# Side-chain swaps in a minibinder against a DUF3368 domain-containing protein

The target is a DUF3368 domain-containing protein from Cyanophyceae.

Target sequence: MIVVSDTSPICYLLLIGEIKLLPQLYGQVLIPRIVQQELSDERSPIAVKNWIEKPPQWLIIQDVTVPVDKDLEPLDAGEKAAIILALQERANLIIIDETLGRKVARNKGLRVISCSVEYLHFGGRKAEGSGSCLRSIP

Starting minibinder: QRRRLSKRERLLLIFNMFLEMAFGDGEDDEPKIAKLAKKFSKMSPKEQEKEFMRMMKKAPPEEREEFKRFDKLMIKMLREELEEEEQ

Backbone model:
């Protein structure tokens, strides 16, 4: 099974101490290099930056070329790249938390997983900043 | 307000990931999956074990190898919760 992740699910799982679920449940996870760059951005939480500096063996980082595609136009760069990587690799699953990104991924034939606490309905917090690790600085 | 998940929240996270993997074919399934996850969150550990086993039997058999990791982890966590209740 081939699984691709966007930036926000990885950032979120790291910040709640549950990143080890990914290899436990999926074995390996792919990310585009653009997602790696977003995780390593100066504005990312220090725990996230430290983690991505020495990526685990189960995290596979690949380059993608994002084509011109009107369906992708409203998505951020990380989401675009994750969807394209998933299509390129014929992935079974993509991990995306944002509503629009999830809809676009499904329209392209991908099965979508979410890891956000909001999506799980744990106390009613709204989904804020999916794919926005840079915005969730405490 | 970032915080670590409780054991029950972690269990719900894993259960939701399983449901989306097994039954998340389209947008129409999202409300159904959310309802199942919410109902699961209110169950006792004994009820949760029964519900997980019921949903596992309904899962696509061609994906059974991928579900073994979910099964192993979920059962371990539920057994630990049951042991804590018996104390």
């Amino acid at each position: 099974m081939i699984v691709v992740s966007d930036t926000s699910p990885i950032c979120y799982l790291l910040l709640i101490g549950e990143i080890k679920l990914l290899p436990q449940l999926y074995g390996q996870v792919l990310i585009p290099r653009i997602v790696q760059q977003e995780l390593s951005d100066e504005r990312s939480p220090i725990a996230v930056k430290n983690w991505i500096e020495k990526p685990p063996q189960w995290l596979i980082i690949q380059d993608v070329t994002v084509p011109v595609d009107k369906d992708l136009e409203p998505l951020d760069a990380g989401e675009k790249a994750a969807i394209i990587l998933a299509l390129q690799e014929r992935a079974n699953l993509i991990i995306i938390d944002e509503t629009l990104g999830r809809k676009v991924a499904r329209n392209k034939g991908l099965r979508v997983i979410s890891c956000s606490v909001e999506y799980l309905h744990f106390g009613g917090r709204k989904a804020e900043g999916s794919g926005s690790c840079l915005r969730s600085i405490p | 307000q970032r915080r670590r998940l409780s054991k029950r929240e972690r269990l719900l996270l894993i259960f939701n990931m399983f449901l989306e993997m097994a039954f998340g074919d389209g947008e129409d399934d999202e409300p159904k999956i959310a309802k199942l996850a919410k109902k699961f969150s209110k169950m006792s550990p004994k009820e949760q074990e029964k519900e997980f086993m019921r949903m596992m039997k309904k899962a696509p058999p061609e994906e059974r190898e991928e579900f073994k990791r979910f099964d192993k982890l979920m059962i371990k966590m539920l057994r630990e919760e049951l042991e804590e209740e018996e104390q």

All structures and binding changes described here are computed predictions, not laboratory measurements.

## Helix 1 and helix 4

The first mutant combines R10F and L13V in binder helix 1 and is strongly disfavored by the calculation. Phe10 lies against target Glu18 and Leu21 but cannot form the salt bridge that Arg10 makes with Glu18. The shorter Val13 keeps target Cys115 and loses Leu120. Either loss could contribute, and the starting design remains the current lead.

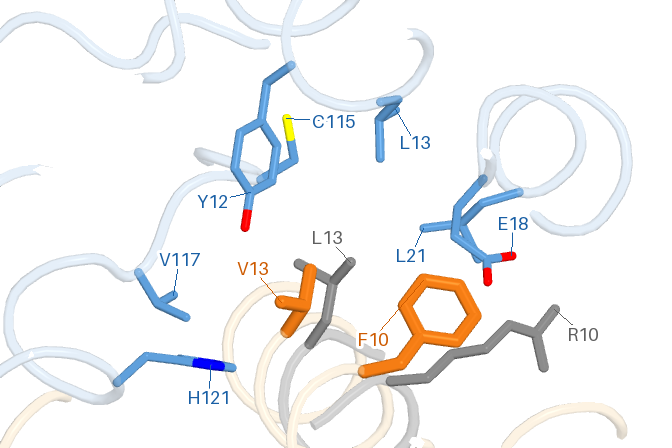
R10F and L13V near target Glu18, Leu21 and Cys115, with old side chains in gray, new ones in orange and target residues in blue. Dashes in these pictures mark polar contacts in a single prediction; some don't hold up in repeat predictions, and the text doesn't count them.

R69K, in helix 4, leaves the modelled interaction about the same and is not kept. Lysine still rests on target Leu25 but drops arginine's hydrogen bond to the backbone of target Tyr26, which therefore seems dispensable.

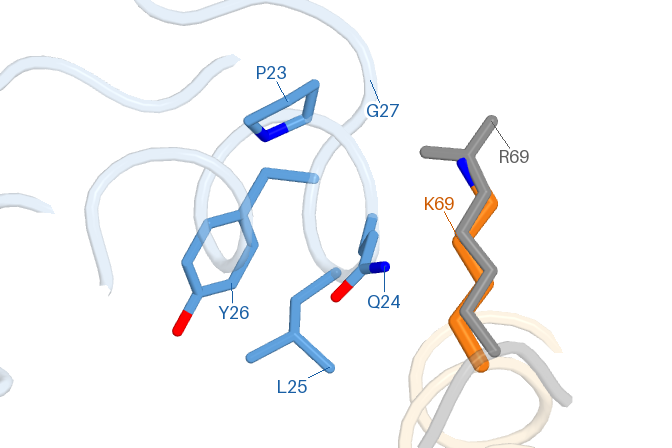
R69K beside target Leu25 and Tyr26.

N16F, in helix 1, also makes no appreciable difference in silico. Asn16 only grazes target Ser114 and Tyr119, whereas phenylalanine settles against both and against Val117. The extra contact brings no net gain, so Asn16 stays.

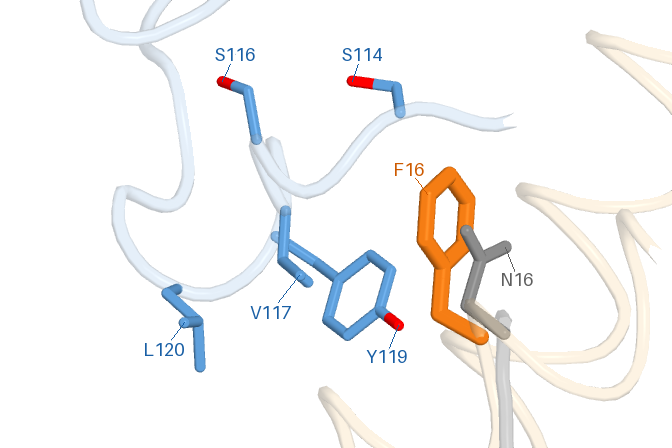
N16F with target Ser114, Val117 and Tyr119.

The L13Y mutant is a much poorer predicted binder. Leucine sits against target Cys115 and Leu120, while tyrosine leaves Leu120 and reaches target Tyr12, Leu13 and Leu21. Binder Glu20 and Glu63 lose their salt bridges, suggesting that the bulky, polar-tipped ring disturbs how the binder sits.

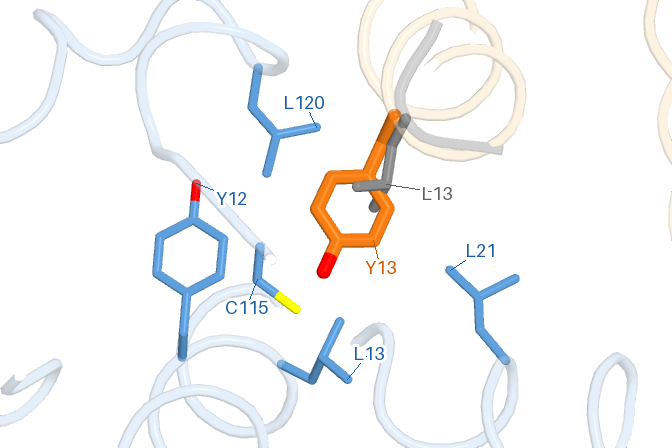
L13Y among target Tyr12, Leu13, Leu21, Cys115 and Leu120.

## Helix 2, the loops and the central helix 1 contacts

With E30S, in helix 2, the modelled interaction gets weaker. Glu30 forms salt bridges with target Arg102 and Arg106, whereas the short, neutral serine makes no lasting contact. This positively charged patch appears to need an acidic partner.

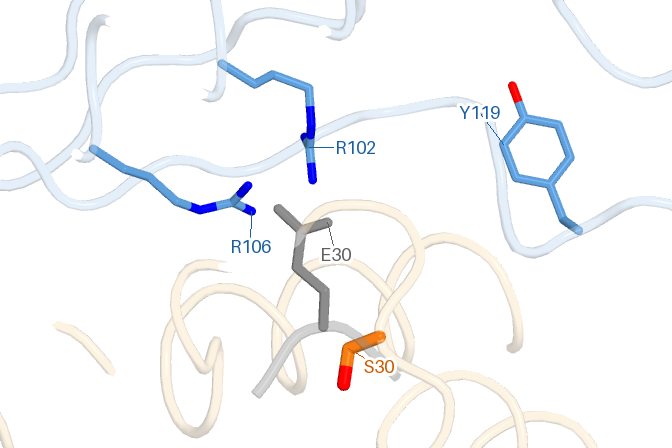
E30S opposite target Arg102 and Arg106.

Pairing R3L, in the N-terminal loop, with A22D, in helix 1, gives a mutant that underperforms by a wide margin in silico. Position 3 stays at the fringe near target Ile16, and Asp22 makes a backbone hydrogen bond to target Arg111, which alanine only brushes. The binder shifts, and its Glu20 loses both a salt bridge to target Arg102 and a hydrogen bond to the Ser114 backbone. That displacement may account for the decline.

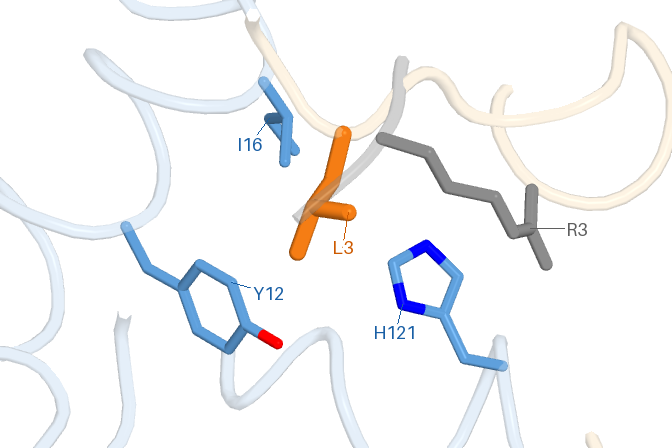
R3L near target Tyr12, Ile16 and His121.

E20F in helix 1 together with F70L in helix 4 is heavily disfavored by the calculation. Phe20 retains contact with target Ile113, but its ring cannot reproduce glutamate's bonds to Arg102 and the Ser114 backbone. Leu70 keeps target Leu25 but no longer reaches Tyr26 as phenylalanine does. The two effects cannot be separated here.

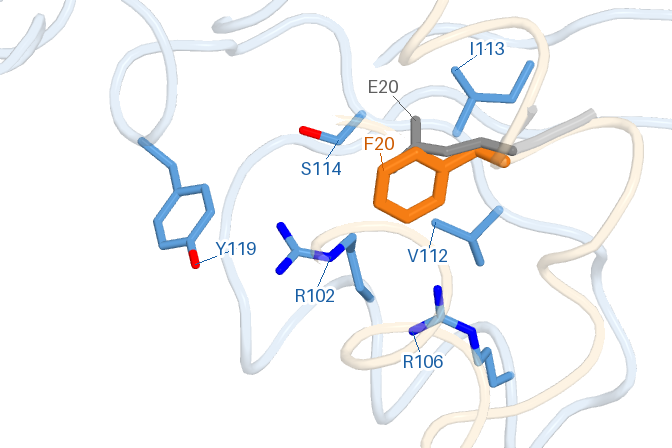
E20F with target Arg102, Ile113 and Ser114.

L13F yields a poorer predicted binder, though the decline is smaller than with tyrosine. The ring gives up target Leu120 for Tyr12, Leu13, Leu21 and Val117, and its backbone hydrogen-bonds to target Tyr119. Binder Asp25 and Glu63 lose their salt bridges to target Arg111, although Glu66 gains one. Leucine seems to fit this hydrophobic site better than either ring.

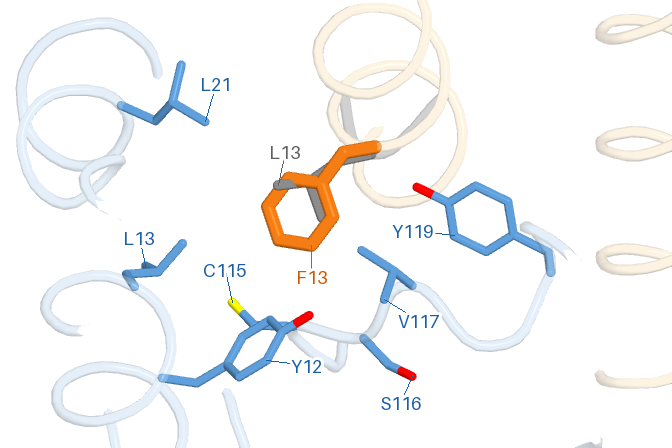
L13F among target Tyr12, Leu13, Leu21, Cys115, Val117 and Tyr119.

The modelled interaction gets far weaker with G24W, in the loop after helix 1, plus E30Y. Trp24 leans on target Arg111, which glycine hardly reaches. Tyr30 contacts target Tyr119 and gives up the salt bridges to Arg102 and Arg106. The lost charge is a plausible cause, given E30S, but replacing a flexible loop glycine may add to the cost.

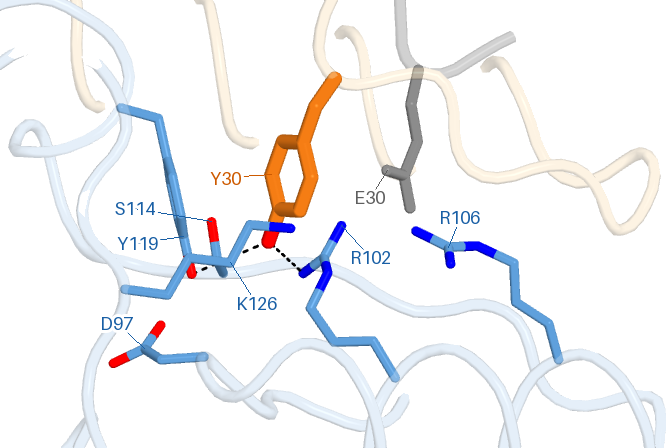
E30Y near target Arg102, Arg106 and Tyr119.

## The N-terminal end and the surface around target Tyr26

R10Y underperforms the current lead, still the starting design, in silico. Like phenylalanine, tyrosine touches target Glu18 and Leu21 but forfeits the salt bridge to Glu18. As a lone swap, it suggests that positive charge matters more here than added hydrophobic contact.

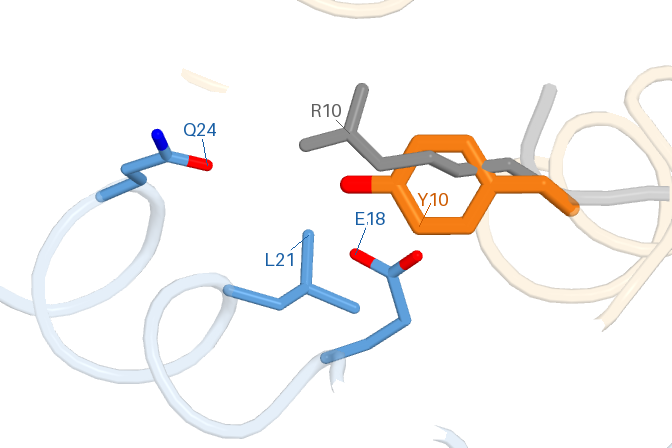
R10Y beside target Glu18 and Leu21.

The combination of R2L, in the N-terminal loop, and F70Y is favored by the calculation. Leu2 keeps arginine's contact with target Leu15 and adds Tyr12, placing a nonpolar side chain on a largely nonpolar surface. Tyr70 preserves the ring's contacts with target Leu25 and Tyr26 and adds a hydrogen bond to Tyr26. Neither swap can be credited alone, and both are carried forward in the new current lead.

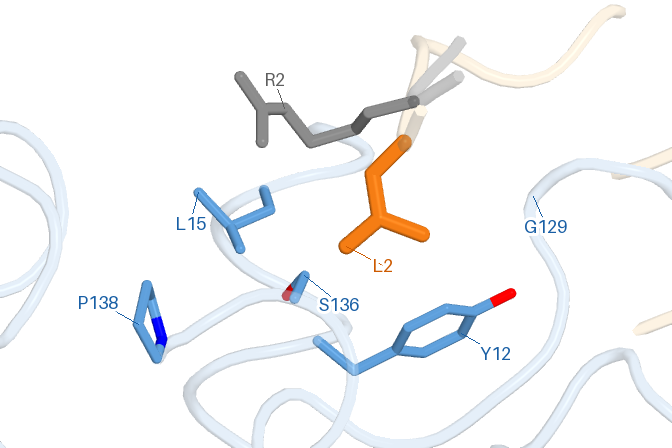
R2L with target Tyr12 and Leu15.

M17Y in helix 1, combined with Y70L, makes a far poorer predicted binder. Met17 spans target Leu25, Tyr26 and Cys115, but Tyr17 misses Tyr26. Leu70 also loses Tyr26, hydrogen bond included, and holds only Leu25. Both swaps thus withdraw from the same target ring, a likely reason for the drop.

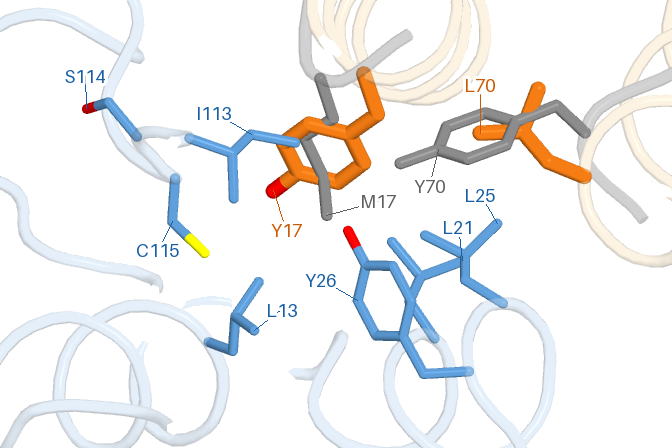
M17Y and Y70L around target Leu25, Tyr26 and Cys115.

M17V with the loop swap D25R is also strongly disfavored by the calculation. Valine only skims the target surface around Leu25 and Tyr26 that the longer methionine covers. Asp25 has just a glancing contact with target Arg106 in the current lead, while Arg25 brings a positive charge close to target Arg111. Lost packing and charge repulsion may both contribute.

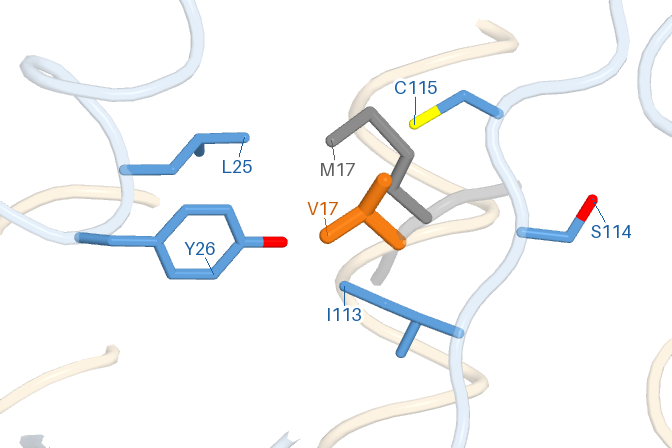
M17V facing target Leu25, Tyr26, Ile113 and Cys115.

## Polar positions and the interface rim

With E20Q, the modelled interaction gets stronger, and this mutant becomes the current lead. Glutamine gives up the salt bridge to target Arg102 but keeps the Ile113 contact and the hydrogen bond to the Ser114 backbone. Binder Leu5, Met17 and Ala34 gain contacts with target Phe122, Ile113 and Tyr119, respectively. A neutral amide may be easier to bury here than a carboxylate, while still making the hydrogen bond that phenylalanine cannot.

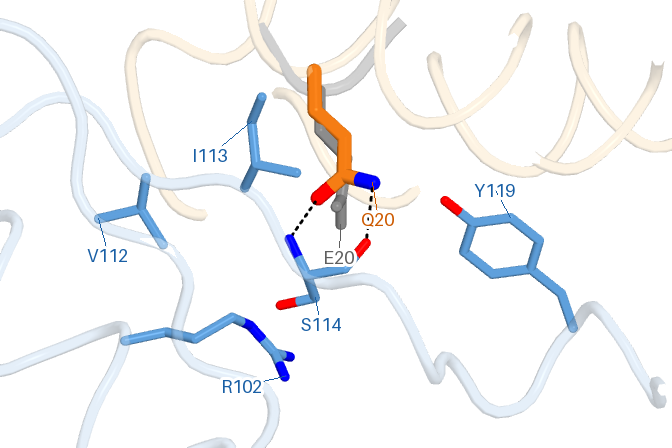
E20Q with target Arg102, Ile113 and Ser114.

R10K performs about as well as the current lead in silico and is not adopted. Lysine preserves the salt bridge to target Glu18 and also touches Leu21, supporting the inference that either basic side chain can serve.

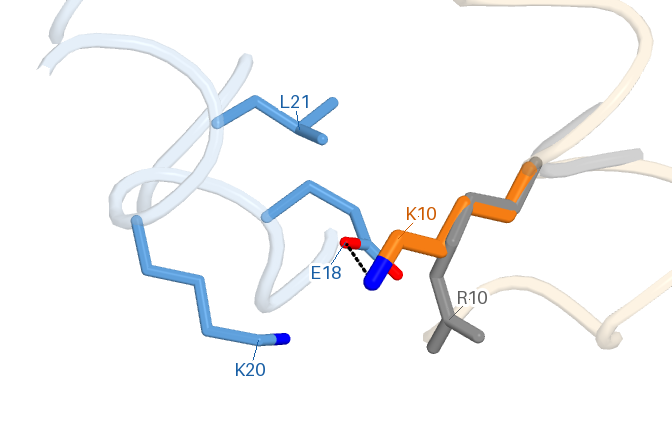
R10K beside target Glu18 and Leu21.

R3L on its own is neither favored nor disfavored by the calculation, so Arg3 stays. Arginine only brushes the target near Leu15 and Ile16, and the leucine mutant adds a backbone-to-backbone hydrogen bond with Leu15. This tolerance points toward A22D as the source of the earlier decline, although the background now differs.

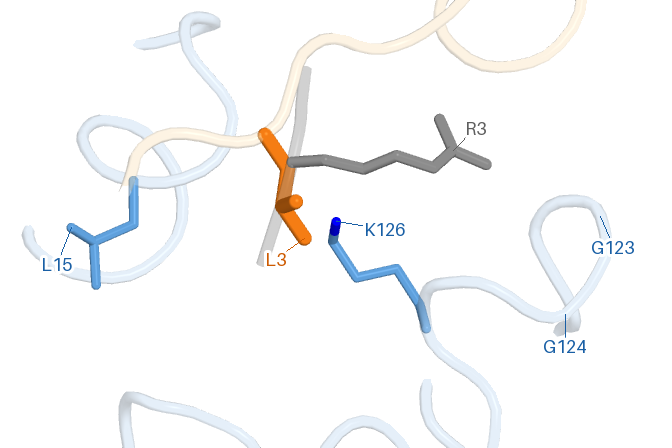
R3L near target Leu15, Gly123 and Gly124.

E63N, in a binder loop, leaves predicted binding essentially unchanged and is not retained. Asparagine loses the salt bridge to target Arg111 and scarcely touches it. Binder Glu66 can also pair with that arginine, which may make Glu63 redundant.

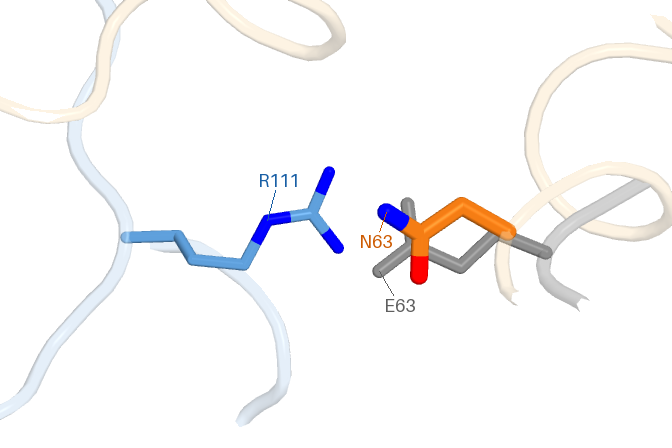
E63N next to target Arg111.

E9D, in helix 1, underperforms in silico and is dropped. Glu9 lies against target Phe122, whereas the shorter aspartate only grazes His121. Binder Asn16 and Ala37 also lose their interactions with target Tyr119. Because the charge is unchanged, side-chain reach is the more likely explanation.

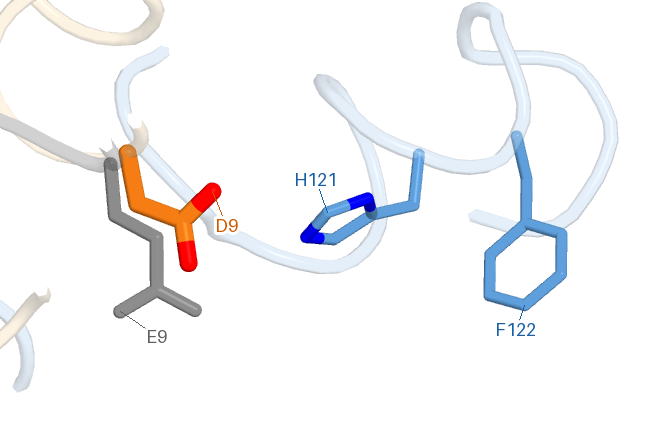
E9D with target His121 and Phe122.

## The final complex

The best design overall carries R2L, E20Q and F70Y. It is a much better predicted binder than the starting design, and its interface is modelled with confidence.

Final sequence: QLRRLSKRERLLLIFNMFLQMAFGDGEDDEPKIAKLAKKFSKMSPKEQEKEFMRMMKKAPPEEREEFKRYDKLMIKMLREELEEEEQ

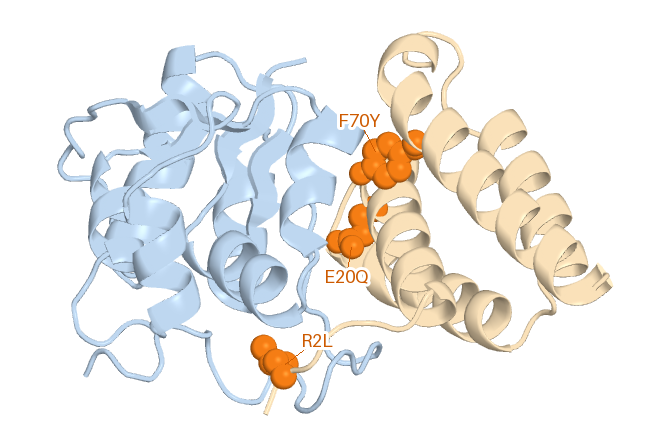
The final complex, with the target in pale blue, the binder in pale orange and side chains that differ from the start as orange spheres.

## What the target wants from a binder

The predictions favor a helix 1 that lays medium-sized hydrophobic side chains on the target: binder Leu13 against Leu21 and Cys115, and Met17 across Leu25, Tyr26, Ile113 and Cys115. Aromatic rings at position 13 are disfavored, and Met17 is preferred to tyrosine or valine, although those replacements appear only in paired swaps. The calculation also favors the combination of binder Leu2, against target Tyr12 and Leu15, and Tyr70, hydrogen-bonded to target Tyr26.

Around this core, the predictions favor arginine or lysine at binder position 10 for target Glu18, and glutamate at 30 for target Arg102 and Arg106. Position 20 does best with a neutral glutamine bonded to the target Ser114 backbone, and position 9 with a side chain long enough to reach target Phe122. Binder positions 3, 16, 63 and 69 tolerate the swaps tried.

The modelled results argue against removing the charge at binder positions 10 or 30 and against shortening Glu9. Less certainly, since the evidence comes from paired swaps, they also caution against leucine at 70, aspartate at 22, tryptophan at 24 and a positive charge at 25, next to target Arg111.